Side chains at the edge of CopZ

The surface this binder covers has two parts: the exposed edge of a beta sheet, with backbone groups available for hydrogen bonding, and a neighbouring helix bearing nonpolar side chains. Both belong to the target, the copper chaperone CopZ from Salinibacter.

Target sequence: MKREQAAFDVPDMKCSGCVERVQSVLSRLDGVQSAAADLEAKTATVRYDADRTSPEALLETIEEVGYSPTRA

Starting minibinder, 77 residues: SSERVALYWRAGDRLFRLVFDGRNVDIVIRSSRGEIRIRGPAEEFIELLRRNGIRDYRNAREFLEALFEFLRRIVLQ

Here is the predicted structure of the unmutated complex.
């Protein structure tokens, strides 16, 4: 297991939709150990197993649930 | 120190911790699969509840209870 961390800027993250999208993200998080979202900073930080997923795959997952992330 | 309120619940296979510190709400949802944390100004969560017809709370404890009930329905269906 290779523990790494990636940070994403998510400028369209707002509370009104974030809870519903958290449920969607939880169902798709293969290899993720923890994730933290800061609604004020519009950022998400993800700790993950680099043997099972990657920042590129995480970015795609965040896009699929309706956000517009970029790698920070 | 001042108005920190922390409440904990178990619902389904998840543990919920909601903390209000007078300005921010910090939400942790933990399961066997991992941990998700959402933090933001309390007014964003108050507006979320209000937009969903939830306005009946008079203090921090009741606010967090209402927020938990709303989150539980969304997270656990």
């Amino acid at each position: 297991m290779k523990r790494e961390q990636a940070a994403f800027d998510v400028p369209d993250m707002k509370c009104s939709g974030c809870v519903e999208r958290v449920q969607s993200v939880l169902s798709r998080l293969d290899g993720v150990q923890s994730a933290a979202a800061d609604l004020e900073a519009k950022t998400a930080t993800v700790r993950y197993d680099a043997d099972r997923t990657s920042p590129e795959a995480l970015l795609e997952t965040i896009e699929e649930v309706g956000y517009s992330p970029t790698r920070a | 120190s001042s108005e920190r309120v922390a409440l904990y619940w178990r619902a389904g296979d998840r543990l919920f911790r909601l903390v209000f510190d007078g300005r921010n709400v910090d939400i942790v949802i933990r399961s066997s699969r991992g941990e998700i944390r959402i933090r933001g100004p309390a007014e964003e969560f108050i507006e979320l509840l209000r937009r969903n017809g939830i306005r009946d709370y008079r203090n921090a404890r009741e606010f967090l209870e209402a927020l938990f009930e709303f989150l539980r329905r969304i997270v656990l269906q």

The binder's fourth strand runs along the sheet edge, where its E35, R37 and R39 pair with the backbone of target Q33, A35, A37 and L39. Its two helices rest against the target helix around C15 and V19. None of these binders has been made or tested, so all structures and binding effects are predictions. Each candidate carries substitutions in the binder and is compared with the parent sequence, the best design so far.

Would you keep or drop a candidate with E35->P and V75->N? Drop it; predicted binding suffers badly. Binder E35 pairs with the backbone of target Q33 and A35, and V75, in the second helix, makes a backbone hydrogen bond to target Q23. The candidate has no reliable placement. Proline lacks an amide hydrogen and may disrupt strand pairing, though either substitution could be responsible.

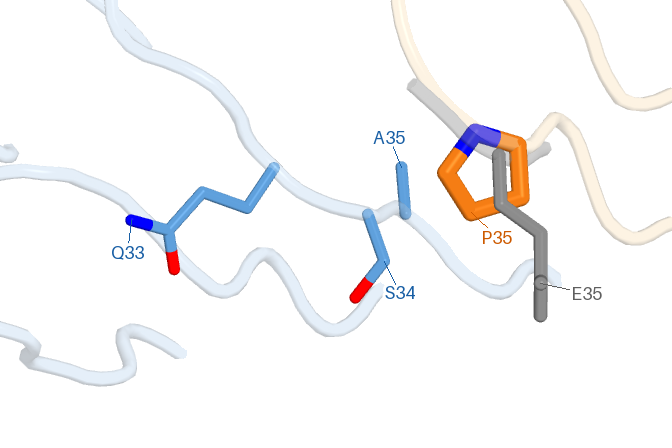
E35->P overlaid on the parent's pose, with the old side chain gray, the new one orange and target Q33, S34 and A35 blue. Each close-up shows one of several predicted models, with close polar atoms joined by dashes; the text goes by what most predictions agree on, which may be fewer bonds.

What verdict would you give E35->R with F45->I? Unfavourable; predicted binding falls steeply, leaving no dependable pose. Arginine can in principle preserve the backbone bonds of E35. Binder F45, in the first helix, lies against target C15 and L39, and the smaller, branched isoleucine may fill that space poorly.

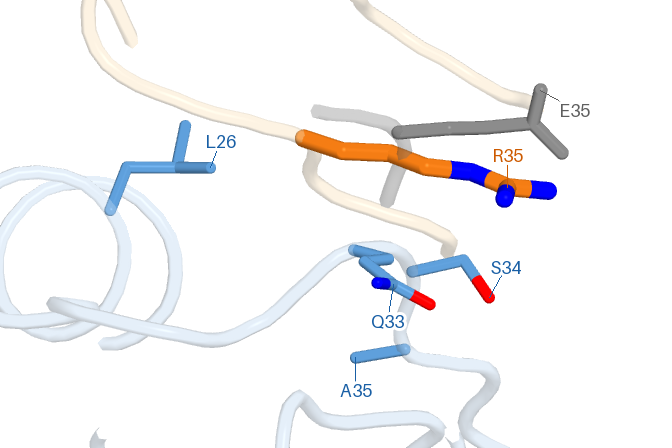
E35->R on the parent's pose, near target L26, Q33, S34 and A35.

Does E35->Y with N59->S gain or lose affinity? It gains predicted affinity and becomes the parent sequence. Binder Y35 preserves the backbone bonds to target Q33 and A35 and adds packing against target S34. Loop position 59 makes no lasting target contact before or after, so the ring's added contact is a plausible, though unisolated, explanation.

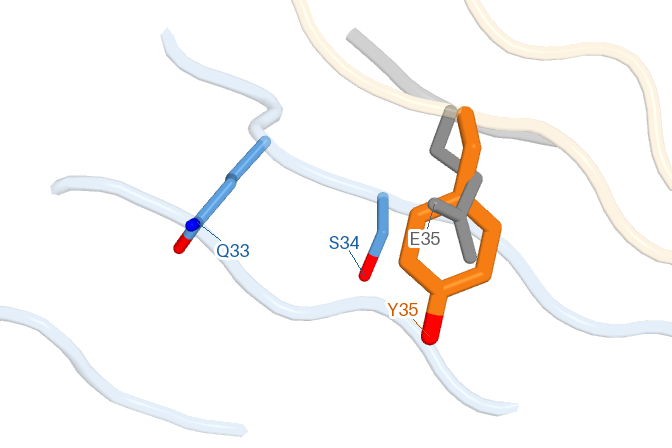
E35->Y beside target Q33 and S34.

Is I36->E with F70->M one to keep? No; modelled binding is far weaker, and the pose is uncertain. Binder I36 reaches from the pairing strand to target V22 and L26, while F70 in the second helix only grazes target V19. Burying a charge among nonpolar side chains is probably costly.

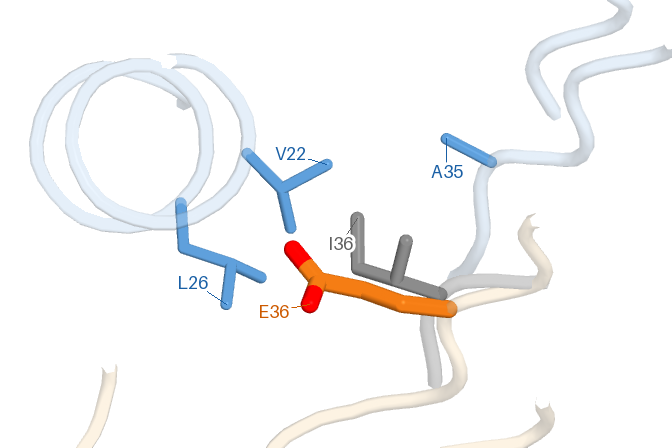
I36->E on the parent's pose, with target V22, L26 and A35.

How would you judge W9->R with I36->L? Unfavourably; expected binding goes down. Leucine retains isoleucine's contacts with target V22 and L26 and adds target A35, while position 9, in the binder's first strand, has no steady contact in either form. The contacts do not explain this loss.

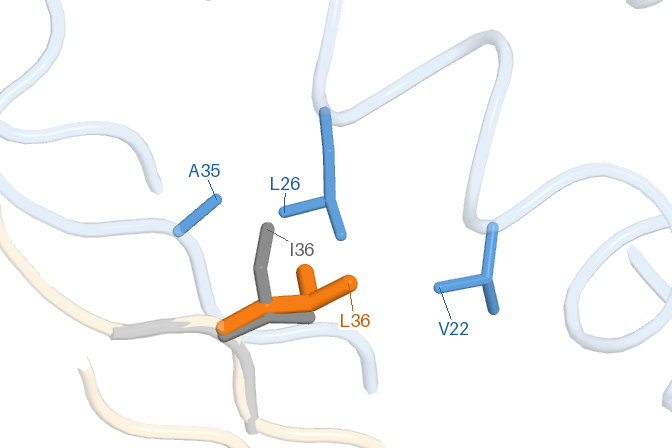
I36->L among target V22, L26 and A35.

Does affinity rise or fall with I38->W and N52->H? It is predicted to fall sharply, and no clear binding mode emerges. Binder I38 sits on the pairing strand against target L39, whereas N52 in the first helix has no stable target contact. Tryptophan may simply be too large for the space isoleucine occupies.

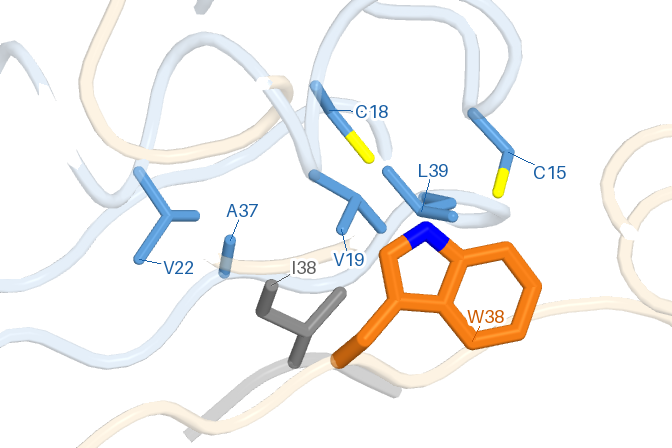
I38->W on the parent's pose, with target residues including C18, V22 and L39.

Would you carry R23->N and F45->D forward? No; computed binding drops a long way. Binder loop residue R23 forms a salt bridge with target E40, and F45 covers target C15 and L39. The new contacts cannot be trusted, but losing a charge pair and putting a carboxylate on a nonpolar patch could both hurt.

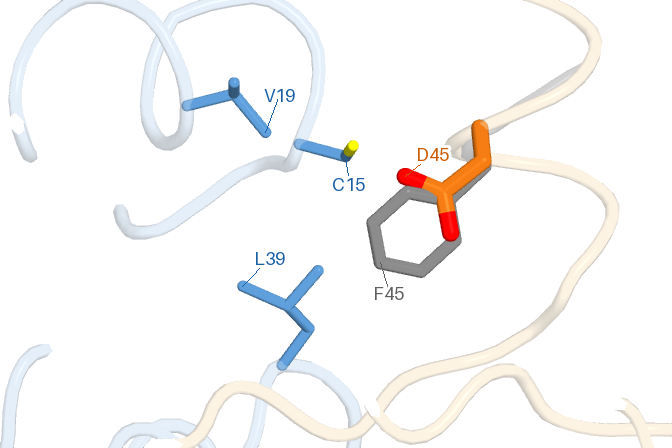
F45->D on the parent's pose, near target C15, V19 and L39.

What is your verdict on G34->Y with V75->S? Strongly unfavourable for predicted binding, with no settled pose. In this parent, binder G34 only brushes target Q33, as V75 does target Q23. Such light contacts explain little, although glycine may permit a backbone shape at the start of the pairing strand that tyrosine resists.

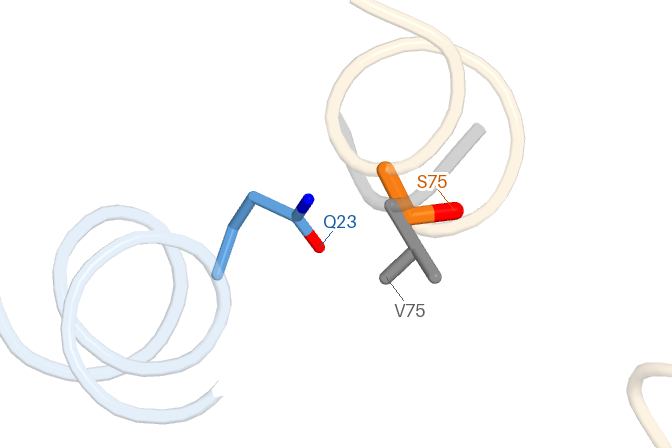
V75->S on the parent's pose, beside target Q23.

Is affinity gained or lost with R23->N and G40->L? Much of the predicted affinity is lost, along with any reliable placement. Asparagine cannot reproduce the salt bridge to target E40. Binder G40 lightly touches target L39 near the end of the pairing strand, where leucine might crowd the two chains.

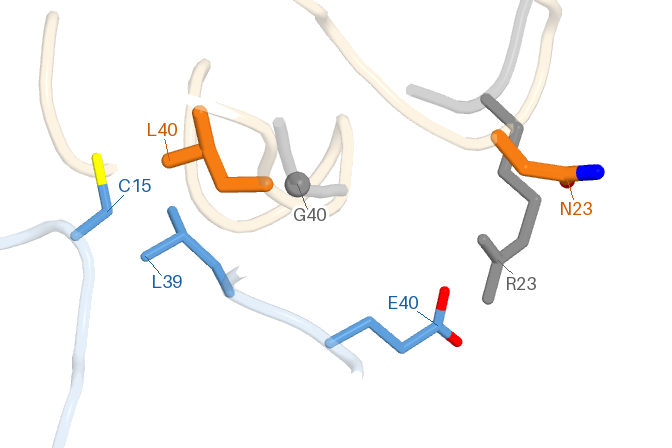
R23->N and G40->L on the parent's pose, with target C15, L39 and E40.

Should G34->L with P41->Y stay or go? It goes; modelled binding suffers greatly. These positions bracket the pairing strand, with G34 skimming target Q33 and P41 resting on target E40. The resulting pose is doubtful. Glycine and proline both have unusual backbone preferences, so replacing either could distort the strand.

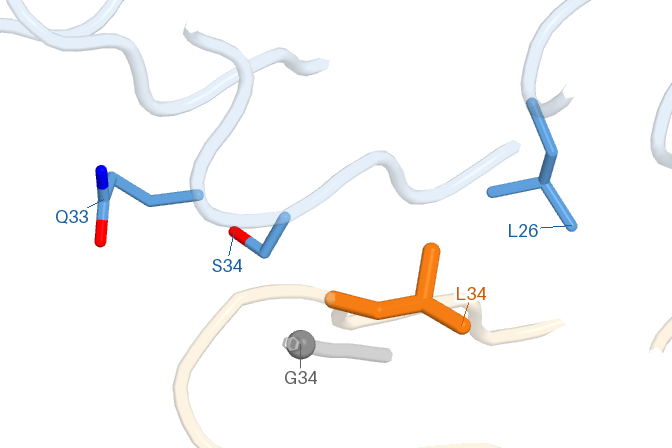
G34->L near target L26, Q33 and S34.

How would you rate I36->Y with E44->W? Poorly; predicted binding plunges and the interface is unresolved. Binder I36 fits against target V22 and L26, while E44 in the first helix touches target C15 and hydrogen bonds to its backbone. Large rings may overfill either site, and tryptophan also gives up glutamate's hydrogen bond acceptors.

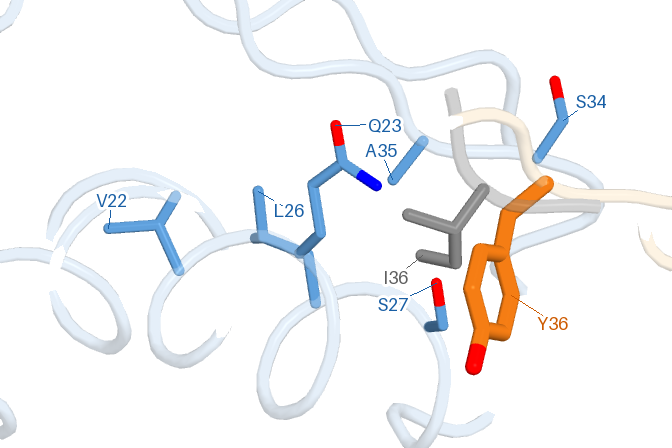
I36->Y with target residues including V22, Q23, L26 and A35.

Do F70->L and I74->L raise or lower affinity? They raise predicted affinity, and both enter the parent sequence. In the binder's second helix, position 70 loses its faint contact with target V19, while position 74 shifts from target E20 to V19. Leucine against valine is a good nonpolar match, though either substitution might help the helix settle.

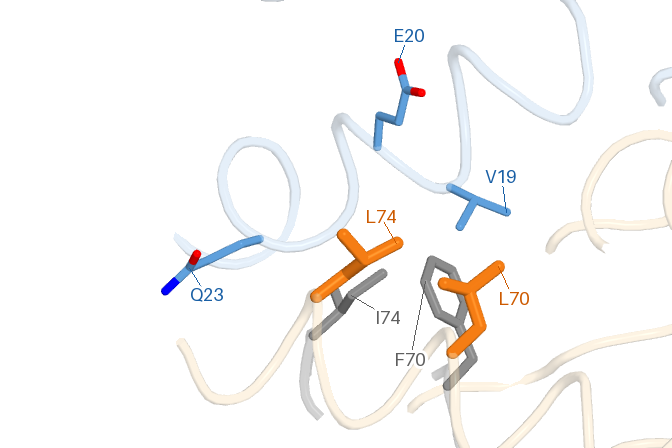
I74->L and F70->L near target V19, E20 and Q23.

Would you keep or drop F45->Y with L74->Q? Keep it; predicted binding improves, making this the parent sequence. Binder Y45 preserves the ring's packing on target C15 and L39. Binder Q74 still meets target V19 and also reaches E20. Both new side chains combine a packing surface with a polar tip, which may suit a partly exposed rim, but their contributions cannot be separated.

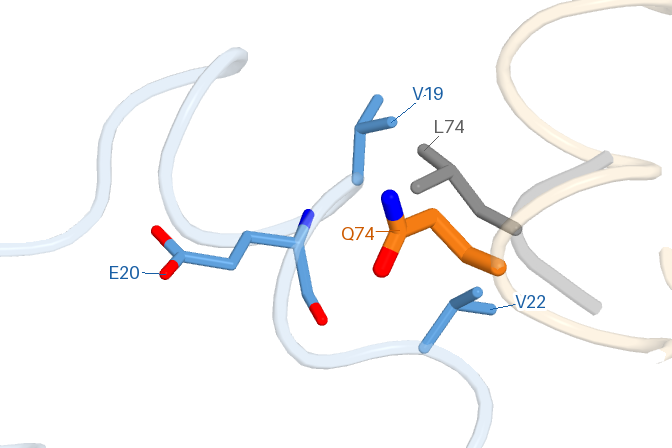
L74->Q beside target V19, E20 and V22.

What verdict fits I36->Y with Y45->M? Unfavourable; computed binding is much weaker, with no credible pose. Binder I36 now nestles against target V25, L26 and L29, where tyrosine may be too bulky. Methionine also replaces the flat ring over target C15 and L39 with a flexible chain.

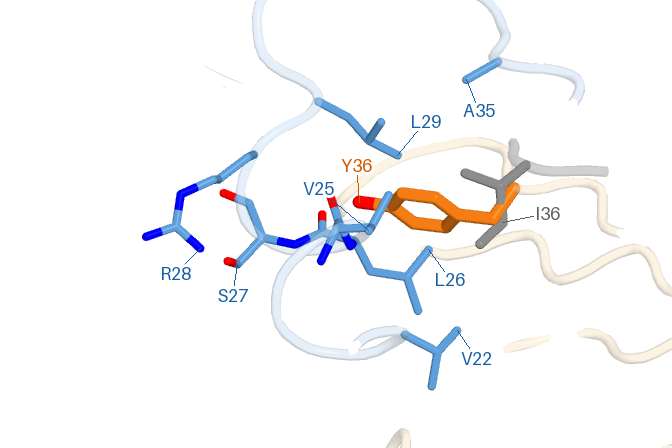
I36->Y on the parent's pose, with target residues including V25, L26 and L29.

Does I36->L with V75->I gain or lose affinity? Neither; predicted affinity is about the same, and the parent sequence stays. Position 36 keeps target V25 and L26 while exchanging L29 for A35. Position 75, already on target L26, adds V22. Similar nonpolar side chains seem acceptable here, hinting that W9->R contributes to the earlier loss with I36->L, although the parents differ.

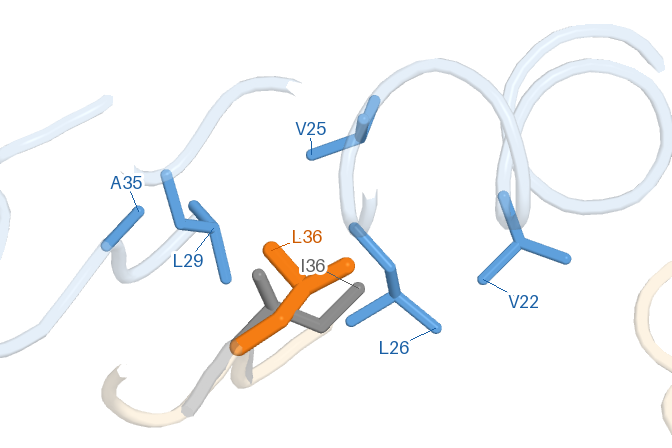
I36->L among target V22, V25, L26, L29 and A35.

Is R14->N with R23->K worth keeping? No; expected binding deteriorates severely and the placement becomes uncertain. Binder R14, on the second strand, lies against target L26, presumably using its long carbon stem, which asparagine lacks. Binder R23 now only grazes target E40, and lysine preserves its charge, so position 14 is the likelier cause.

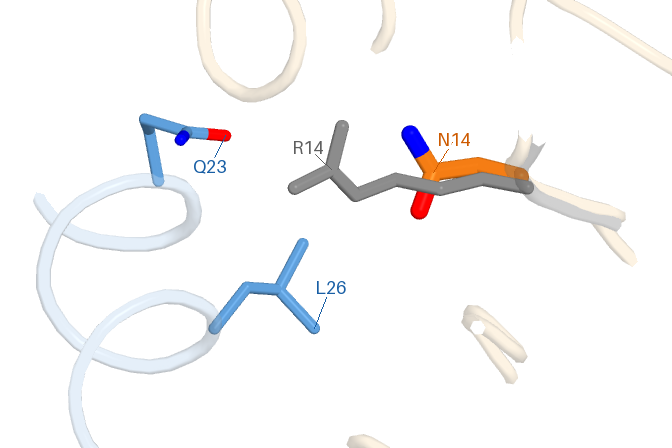
R14->N on the parent's pose, near target Q23 and L26.

How would you judge R23->G with Y45->R? Very unfavourably; predicted binding goes far down, without a dependable pose. Arginine brings a charge to the patch on target C15 and L39 that the tyrosine ring covers. Glycine removes the side chain near target E40 and may loosen the binder's loop.

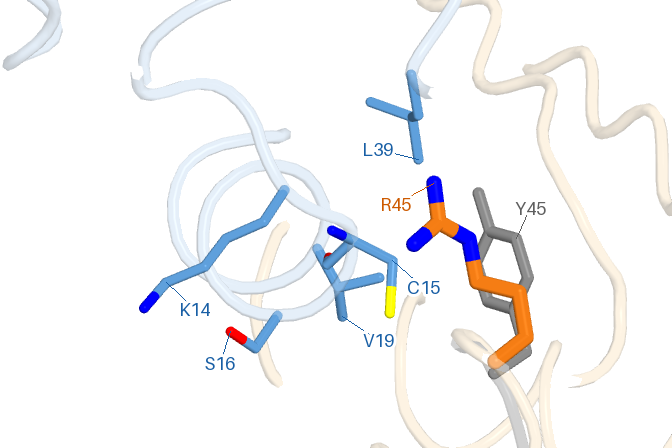
Y45->R on the parent's pose, with target residues including K14, C15 and L39.

Would affinity rise or fall with R39->E and G40->A? Modelled affinity falls heavily, and the new contacts are unreliable. Binder R39 pairs with the backbone of target A37 and L39, and G40 just reaches that leucine. Glutamate could make the same backbone bonds, so the cause may be its charge near target D38 and E40, or alanine's added methyl group.

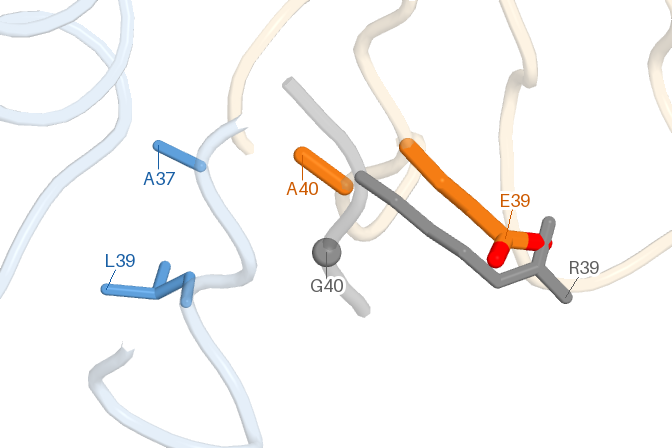
R39->E and G40->A opposite target A37 and L39.

Would you keep or drop R14->Y with Q74->L? Drop it; predicted binding is far poorer, with no well-defined pose. In the parent, R14 contacts target L26, and Q74 spans target V19 and E20. Leucine at 74 works in an earlier parent, so suspicion leans toward the rigid ring at 14, without proof.

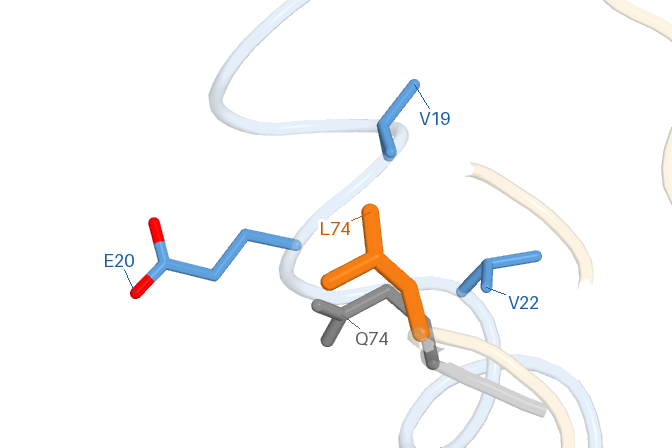
Q74->L on the parent's pose, beside target V19, E20 and V22.

The best design overall carries E35->Y, F45->Y, N59->S, F70->L and I74->Q relative to the start. It is predicted to bind far better, with a confidently modelled interface.

Final sequence: SSERVALYWRAGDRLFRLVFDGRNVDIVIRSSRGYIRIRGPAEEYIELLRRNGIRDYRSAREFLEALFELLRRQVLQ

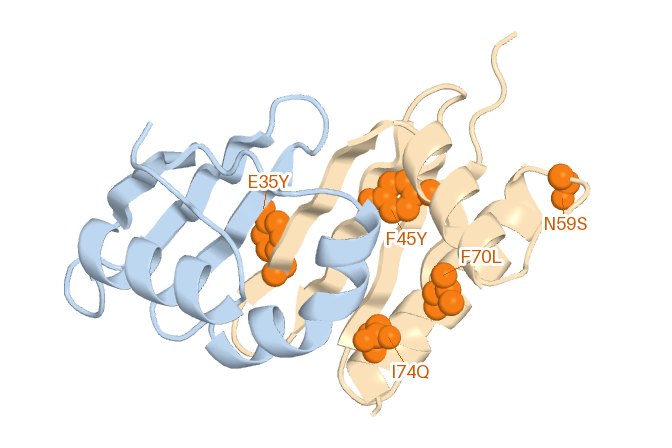
The final complex, with the target pale blue, the binder pale orange and side chains that differ from the start as orange spheres.

The predictions favour a binder that extends the CopZ sheet through the backbone of binder positions 35, 37 and 39, with tyrosine at 35 also covering target S34. Between these, they favour medium-sized nonpolar side chains: isoleucine or possibly leucine at 36 against target V25 and L26, and isoleucine at 38 against target C18 and L39.

Around that strand, the favoured design places an aromatic ring at binder position 45 over target C15 and L39, supported by binder E44 and L48. Binder L71 and Q74 cover target V19, while binder R14, I29 and V75 gather around target L26.

The predictions argue against proline at binder position 35, charge or large rings at 36, tryptophan at 38, nonaromatic residues at 45, and replacing binder R14, R23, G34 or G40. Each warning comes from paired substitutions, so those that recur with different partners, such as tyrosine at 36 or losing the ring at 45, deserve the most weight.